An antibody Fv against a TusE/DsrC/DsvC family sulfur relay protein

Our starting design was an antibody Fv, modelled with its heavy-chain loops over a partly hydrophobic, partly basic face of a TusE/DsrC/DsvC family sulfur relay protein and its light-chain loops alongside. Every structure and outcome here came from a prediction, not a laboratory measurement.

The target sequence: MATIEHNGKSYNVDEDGFLTKGMEEWDQGWVEYVKSVEGISELTDEHNKVINTLQDYYKKNGIAPMVRILSKTTGFPLKRIYELFPSGPGKGACKMAGLPKPTGCV

The starting Fv: VH: QVQLQQSGAELVKPGASVKLSCKASGYTFTVYLMHWVKQRPGQGLEWIGEIYTSDGDKNYNQIFEGKATLTVDKSSTTAYLQLSSLTSEDSAVYYCARVEEPHDPFSYWGQGTSVTVSS VL: DIVMTQSPSSLTVTAGEKVTMTCKSSQSFSLSKIYGNALTWYQQIPGQPPKLLIYWGSNLASGVPDRFTGSGSGTDFTLTISSVQAEDLAVYYCQNPFFDPITFGVGTKLELK

In silico complex, binder last:
């Protein structure tokens, strides 16, 4: 367990950099931190749609969606999701959304 | 623990139909995709399609359109593969497989159901 | 459809030897804006269902021993077993899990002397 400092705020993370309290700690500062680590130059409406979809899905179902479900729900092709989040739907998008580490993430 | 229990071997005549089952347990059925895979004797793996267990929406490999029908029964947490107009080319082992979020690897496989099409 | 070409079709080796097998895809799995690779490998022991071995090019599935290594990018991928054990006798399949339709290679059969 570790602490991340970003713009004067502390975040508690696990060894893979996911928020230990998940969406309870999640805020715009966390989004900006993950944006910088991922090297994303600008968060667009498409990025926000993916984040919101992930959060809504997790609140309903208690797990992150499979990427093909995420693709169907957002209407974005699989390729587009990986383009939007360089580390992919797990280490990129789920982390930014404040979800816990997905089970398929080693 | 995740388990996919498939129905028993089938010996069927050409031209008939068969419906194979895959009973899922140990997880929330409606939040995971189910895939089906065909393996002819001594040969490789061929993807049949996938089904979204929450709403029953399907995506087929085009070579199985008209041959395969995927369905689910949420109340029994069971996925089904129906094969129609059977020929000797349909003699194979059929697997159900569940994926794992977020990258969708086929992490869990059923034991397989052998279908033998014979006169 | 993406064709997955595996070579060799079979290998016969002595236990403890290093084994390398390849998978070549007809289209690139490297996305120019992301550095990950979608390629997946399965092990199938005779009489058993396939078992997930490696996903996302190089990540070991749970319970897979570290003698297995996946590598490669673009169109060219390699599965390596650093010291083959008797329990590694199987057919190994690579998979396109990303582009529809999902496709598999024809497999590489590993045998021990």
């Amino acid at each position: 367990m570790a602490t991340i400092e970003h713009n004067g705020k502390s975040y508690n993370v696990d060894e893979d950099g996911f928020l230990t309290k998940g969406m309870e700690e999640w805020d715009q500062g966390w989004v900006e931190y993950v944006k910088s680590v991922e090297g994303i130059s600008e968060l667009t409406d498409e990025h926000n749609k993916v984040i919101n979809t992930l959060q809504d899905y997790y609140k309903k179902n208690g797990i992150a969606p499979m990427v093909r479900i995420l693709s169907k729900t957002t209407g974005f092709p699989l390729k587009r999701i990986y383009e939007l989040f360089p580390s992919g739907p797990g280490k990129g998008a789920c982390k930014m959304a404040g979800l816990p580490k997905p089970t398929g993430c080693v | 623990q995740v388990q996919l229990q498939q129905s028993g071997a089938e010996l069927v005549k050409p031209g008939a139909s068969v419906k194979l089952s895959c009973k899922a347990s140990g997880y929330t059925f409606t939040v995971y995709l189910m895939h089906w895979v065909k393996q002819r004797p001594g040969q490789g793996l061929e993807w049949i399609g996938e089904i979204y267990t929450s709403d029953g929406d399907k995506n087929y490999n085009q070579i199985f359109e008209g041959k395969a029908t995927l369905t689910v029964d949420k109340s029994s947490t069971t996925a089904y593969l129906q094969l129609s107009s059977l020929t000797s080319e349909d003699s194979a082992v059929y697997y159900c497989a569940r994926v794992e979020e977020p990258h969708d690897p086929f992490s869990y496989w059923g034991q397989g159901t052998s279908v033998t099409v014979s006169s | 459809d993406i064709v997955m070409t595996q070579s060799p079709s079979s290998l016969t080796v002595t236990a403890g030897e290093k084994v390398t097998m390849t998978c070549k895809s007809s289209q690139s799995f490297s996305l120019s804006k992301i550095y990950g690779n979608a390629l997946t490998w399965y092990q199938q022991i005779p009489g058993q269902p396939p078992k997930l071995l490696i996903y996302w090019g190089s990540n070991l599935a749970s319970g897979v021993p570290d003698r297995f290594t996946g590598s490669g990018s673009g169109t060219d991928f390699t599965l390596t077993i650093s010291s083959v054990q008797a329990e590694d006798l199987a057919v190994y399949y690579c998979q396109n899990p990303f582009f529809d339709p999902i496709t598999f290679g024809v497999g590489t059969k590993l045998e021990l002397k």

Numbering runs sequentially along each chain, and antibody residues carry the prefix VH or VL. At the outset, VH E50 and VL D100 formed salt bridges with target R68, as VH D55 and D57 did with target K72. VH L33 and Y52 lay against target I69, while CDR-H3 reached from target M66 to the C-terminal tail. VL L31, W56 and F98 gathered around target Y82. Each step was compared with the best design so far, the incumbent.

We begin with VH V99E, VL S30L and VL I34R, which together ranked better. In CDR-L1, the isoleucine had only grazed target P86 and S87. The arginine packed against both, hydrogen-bonded to S87 and formed a salt bridge with target E38. VH E99 loosened the valine's contact with target M66, and VL position 30 had no lasting contact either way. The arginine was the most visible change, but the credit belonged to the trio, which became the incumbent.

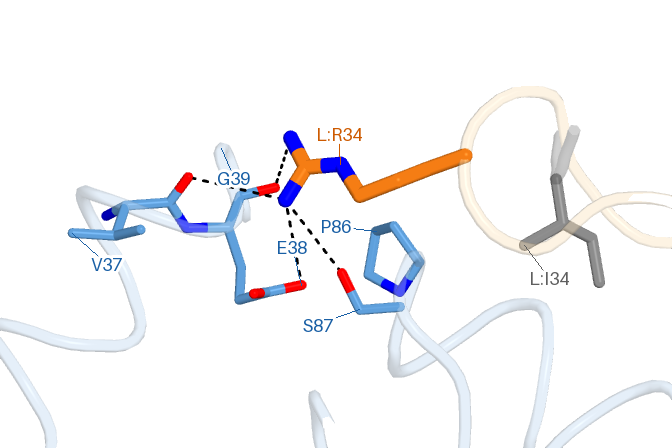
VL I34R near target E38, P86 and S87, with the old side chain gray (overlaid on the new pose), the new one orange and target residues blue. The close-ups each come from a single predicted structure, whose polar contacts are dashed; a bond that most other predictions lack is treated as absent in the text.

Next, VL F98A was strongly disfavored by the calculation. This CDR-L3 phenylalanine had packed against target L78, K79 and Y82, with a backbone hydrogen bond to R68. Alanine scarcely reached the surface, and some VH contacts went too. The large ring was probably an anchor that a methyl group could not replace.

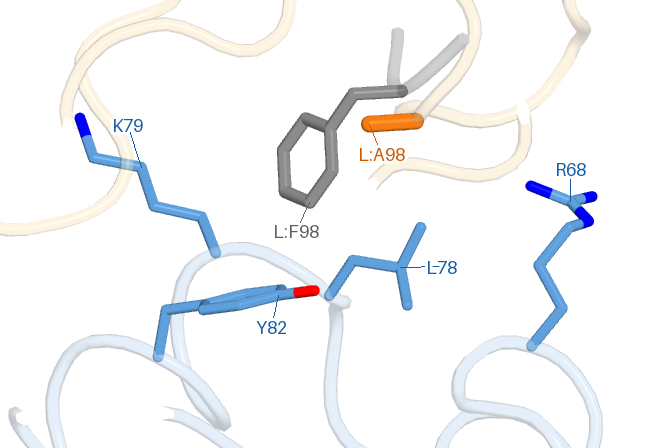
VL F98A with target R68, L78, K79 and Y82.

VL R34K ranked about level, and the incumbent stayed. Lysine kept the positive charge and the packing on target P86, but lost the bonds to E38 and S87. Apparently the arginine's polar network mattered less than its appearance suggested.

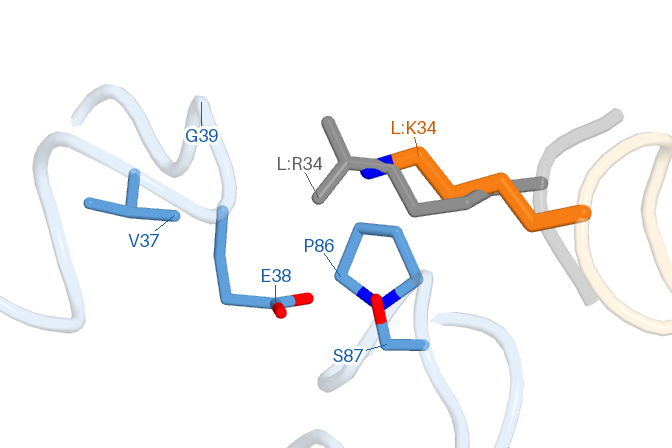
VL R34K with target E38, P86 and S87.

The combination of VH Y52E, VL Y35N and VL Y55V also left the ranking essentially unchanged. VH E52 held on to target I69 but left K72. VL N35 still lay on target Y82 and S87, trading a backbone bond with P86 for bonds to the backbone of S87 and G88. In the framework, VL V55 lost touch with target V106. Gains and losses may have cancelled, and none of these mutations was kept.

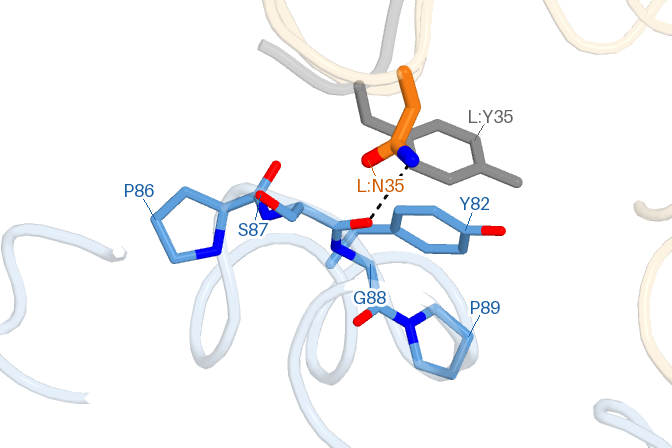
VL Y35N with target Y82, P86, S87 and G88.

In CDR-H3, VH E101F came out even with the incumbent and was set aside. The glutamate had hydrogen-bonded to target T103 and G104. Phenylalanine gave up those bonds and settled among target P65, M66, P89, G90, C94 and P102. A plausible reading is that new hydrophobic packing just paid for the lost polar contacts.

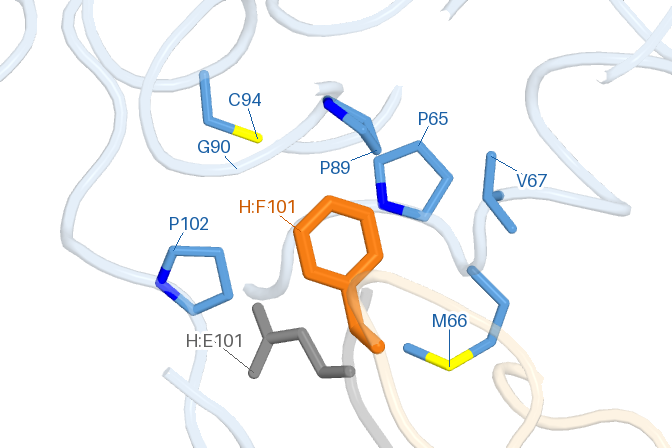
VH E101F with target P65, M66, P89, G90, C94 and P102.

VH N59E with VH D104Q came out behind in the prediction. The asparagine in CDR-H2 had made no stable contact, whereas the glutamate formed salt bridges with target R68 and K72. But VH D55 lost its own bridge to K72, and VH Q104 lost the aspartate's faint contact with R68. Either mutation could have been responsible; new salt bridges did not guarantee a gain.

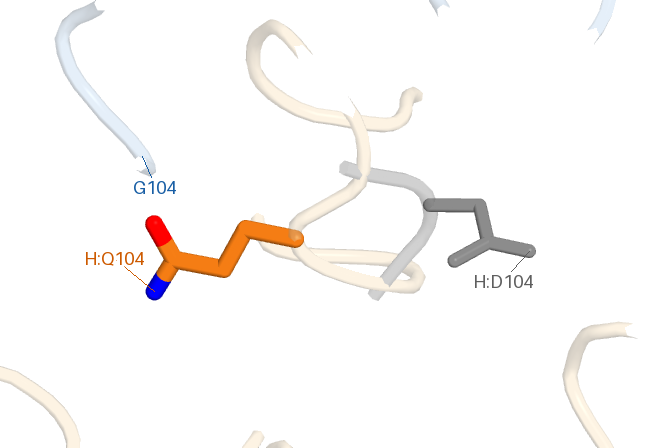
VH D104Q near target G104, with the old binder overlaid on the new pose.

Back in CDR-L1, VL S32N and VL Y35I were favored by the calculation. The serine had hydrogen-bonded to the backbone of target P86, and the asparagine reached the backbone of Y82 as well. The isoleucine kept the tyrosine's packing on target Y82, S87 and G88 and added V106, though the backbone bond to P86 went. Elsewhere, VH Y52 gained a bond to the backbone of target R68. The pair perhaps fitted this surface more closely, and both entered the incumbent.

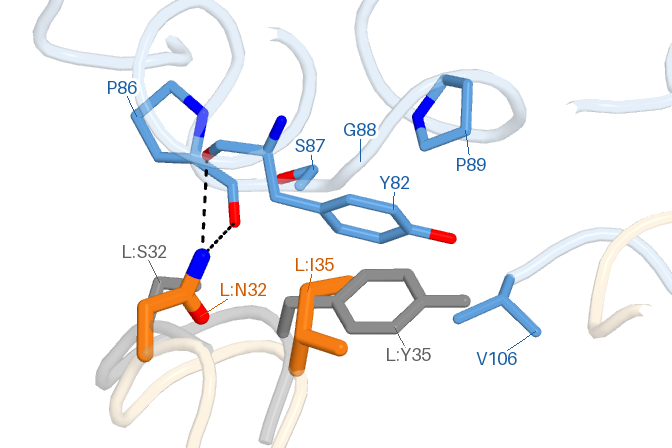
VL Y35I and VL S32N with target Y82, P86, S87, G88 and V106.

Against that design, VH N59G with VL R34L ranked worse. Leucine could not reproduce the arginine's bonds to target E38 and S87, and kept only packing on S87. Glycine removed a glancing contact with target R68, and VH Y52 lost its new hydrogen bond. This step alone could not apportion the blame.

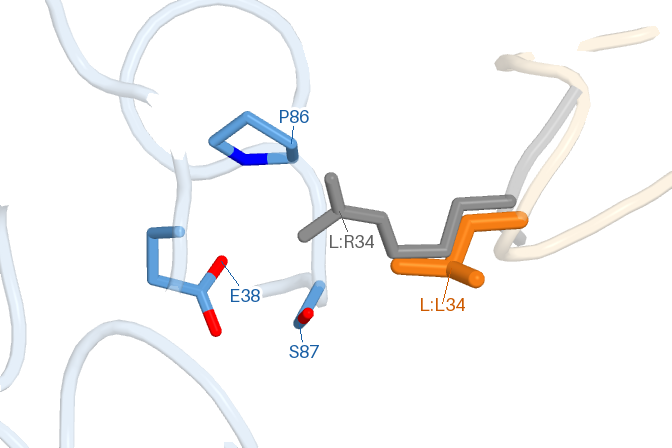
VL R34L with target E38, P86 and S87.

With VH L33Q, the design fell far behind. The CDR-H1 leucine had packed against target R68 and I69, while glutamine merely brushed M66 and I69. VH V31 also came away from target N61. This spot seemed to need a nonpolar surface, which an amide supplied poorly.

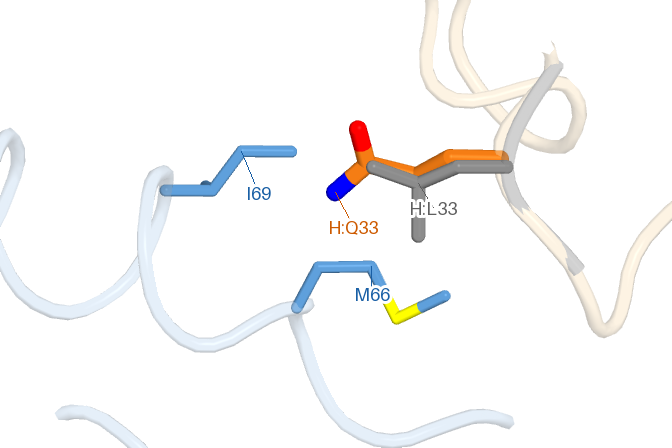
VH L33Q with target M66 and I69, the old binder overlaid on the new pose.

VH Y52N was disfavored. The tyrosine had lain across target I69 and K72 and bonded to the R68 backbone. The shorter asparagine hardly reached I69, and the bridge from VH D55 to target K72 disappeared. Glutamate here had preserved the I69 packing in an earlier, neutral combination, so reaching I69 may have mattered more than aromaticity.

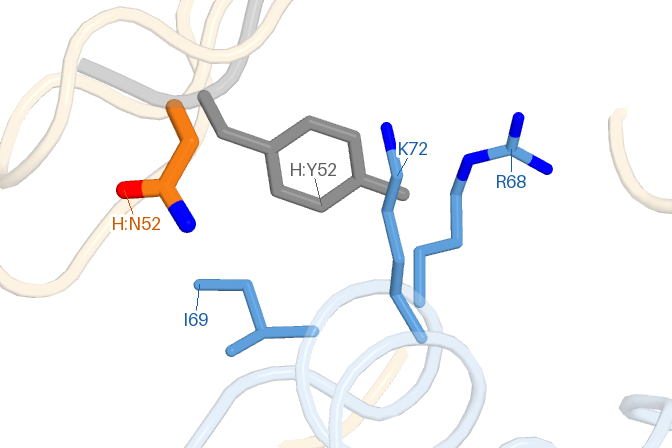
VH Y52N with target R68, I69 and K72.

Taken alone, VH N59G ranked worse. The asparagine's slight contact with target R68 hardly explained that, but VH Y52 again lost its bond to the R68 backbone. Glycine may have loosened CDR-H2. It also meant that the earlier paired loss could not be pinned on VL R34L.

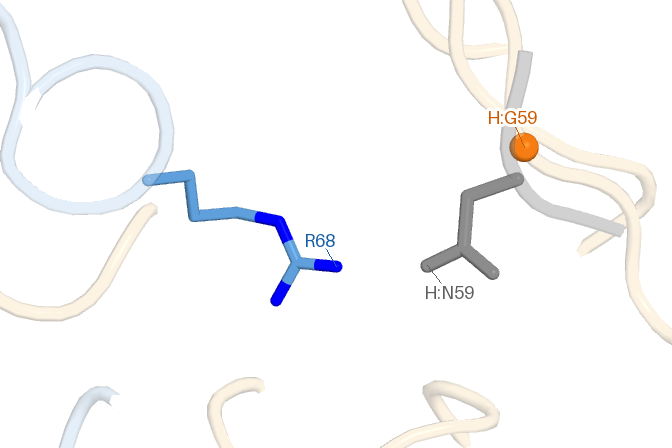
VH N59G beside target R68.

The triple mutation VH V31R, VH E100R and VH E101M ranked much worse. VH R31 left target N61 and I63 for a hydrogen bond to T103, VH R100 found no stable partner, and VH M101 touched target G104 instead of M66 and P102. The whole pose shifted, taking VH L33 off target R68 and I69. Adding so much positive charge near a basic face may have contributed, though no single mutation was isolated.

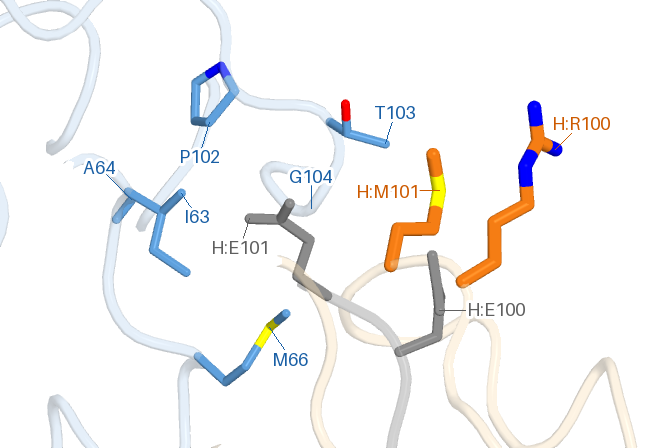
VH E101M and VH E100R with target I63, M66, P102, T103 and G104.

VL L31M made no appreciable difference and was not retained. Methionine preserved the leucine's packing on target Y82 and extended to K79, while VL I35 lost contact with target S87 and G88. Either hydrophobic side chain seemed adequate here.

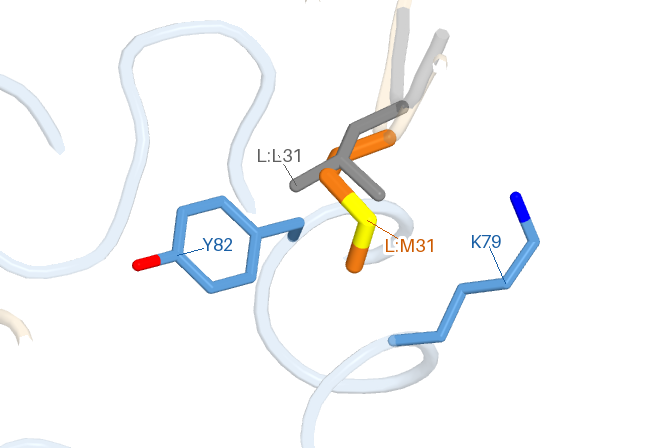
VL L31M with target K79 and Y82.

VH P102F came out ahead and joined the incumbent. The proline had rested on target G104 and C105. Phenylalanine occupied a largely nonpolar pocket lined by target A64, P65, V67, P89, G90, C94 and P102, and made a backbone hydrogen bond with V67. VH F101 had reached much the same pocket without a gain, so position 102 probably offered a better approach, one that left the neighboring glutamate available.

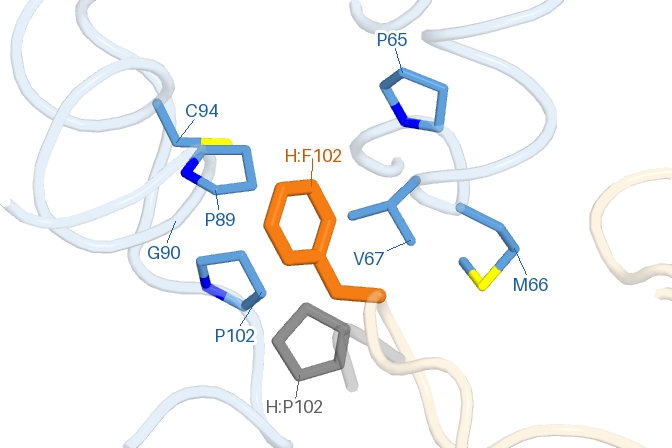
VH P102F with target P65, V67, P89, G90, C94 and P102.

VH D104L was favored too, and was kept. The aspartate had by now formed a salt bridge with target R68. Leucine instead packed against target V67 and R68, while VH E99 took up a bridge to that arginine. The likely benefit was nonpolar packing with the charge still paired. The polar glutamine tried here earlier had made no such contact.

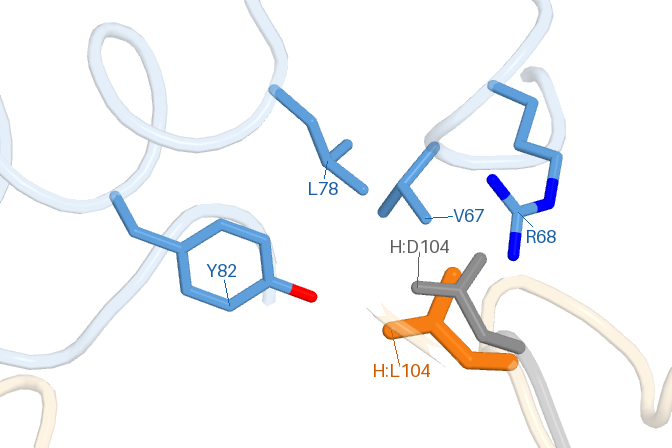
VH D104L with target V67, R68, L78 and Y82.

That design was the best overall, ranking far better than the start, with a confidently predicted interface. It carried VH V99E, P102F and D104L, and VL S30L, S32N, I34R and Y35I.

The final Fv: VH: QVQLQQSGAELVKPGASVKLSCKASGYTFTVYLMHWVKQRPGQGLEWIGEIYTSDGDKNYNQIFEGKATLTVDKSSTTAYLQLSSLTSEDSAVYYCAREEEFHLPFSYWGQGTSVTVSS VL: DIVMTQSPSSLTVTAGEKVTMTCKSSQSFLLNKRIGNALTWYQQIPGQPPKLLIYWGSNLASGVPDRFTGSGSGTDFTLTISSVQAEDLAVYYCQNPFFDPITFGVGTKLELK

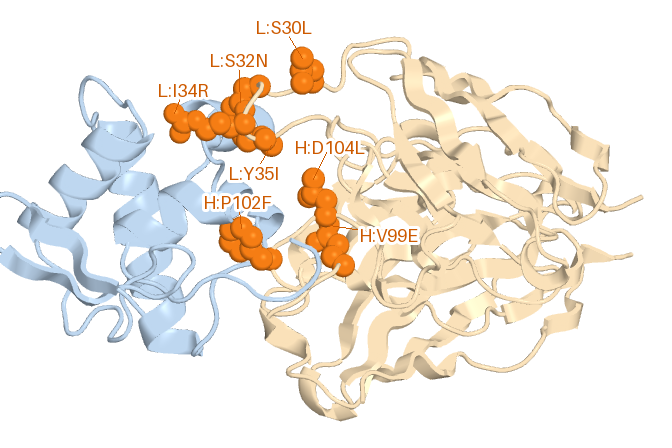
The final complex, target pale blue and binder pale orange, with side chains that differ from the start as orange spheres.

So what did this target want? The predictions favored hydrophobic anchors: an aromatic ring at VL 98 against target L78, K79 and Y82, another at VH 102 in the pocket around target V67, P89 and C94, and leucines at VH 33 and 104 flanking target R68. Tyrosine suited VH 52, over target I69. Around these, the best model paired VH E50 and E99 with target R68, and VH D55 and D57 with target K72. In CDR-L1, VL N32 and I35 were favored together, while VL 34 accepted arginine or lysine and VL 31 leucine or methionine.

The calculations argued against shrinking VL F98, making VH L33 polar, shortening VH Y52 to asparagine or putting glycine at VH 59. More tentatively, they discouraged a combination that added arginines to CDR-H1 and CDR-H3. Additional salt bridges were an unreliable guide, and the clearest predicted gains came from filling nonpolar surface while keeping the target's charges paired.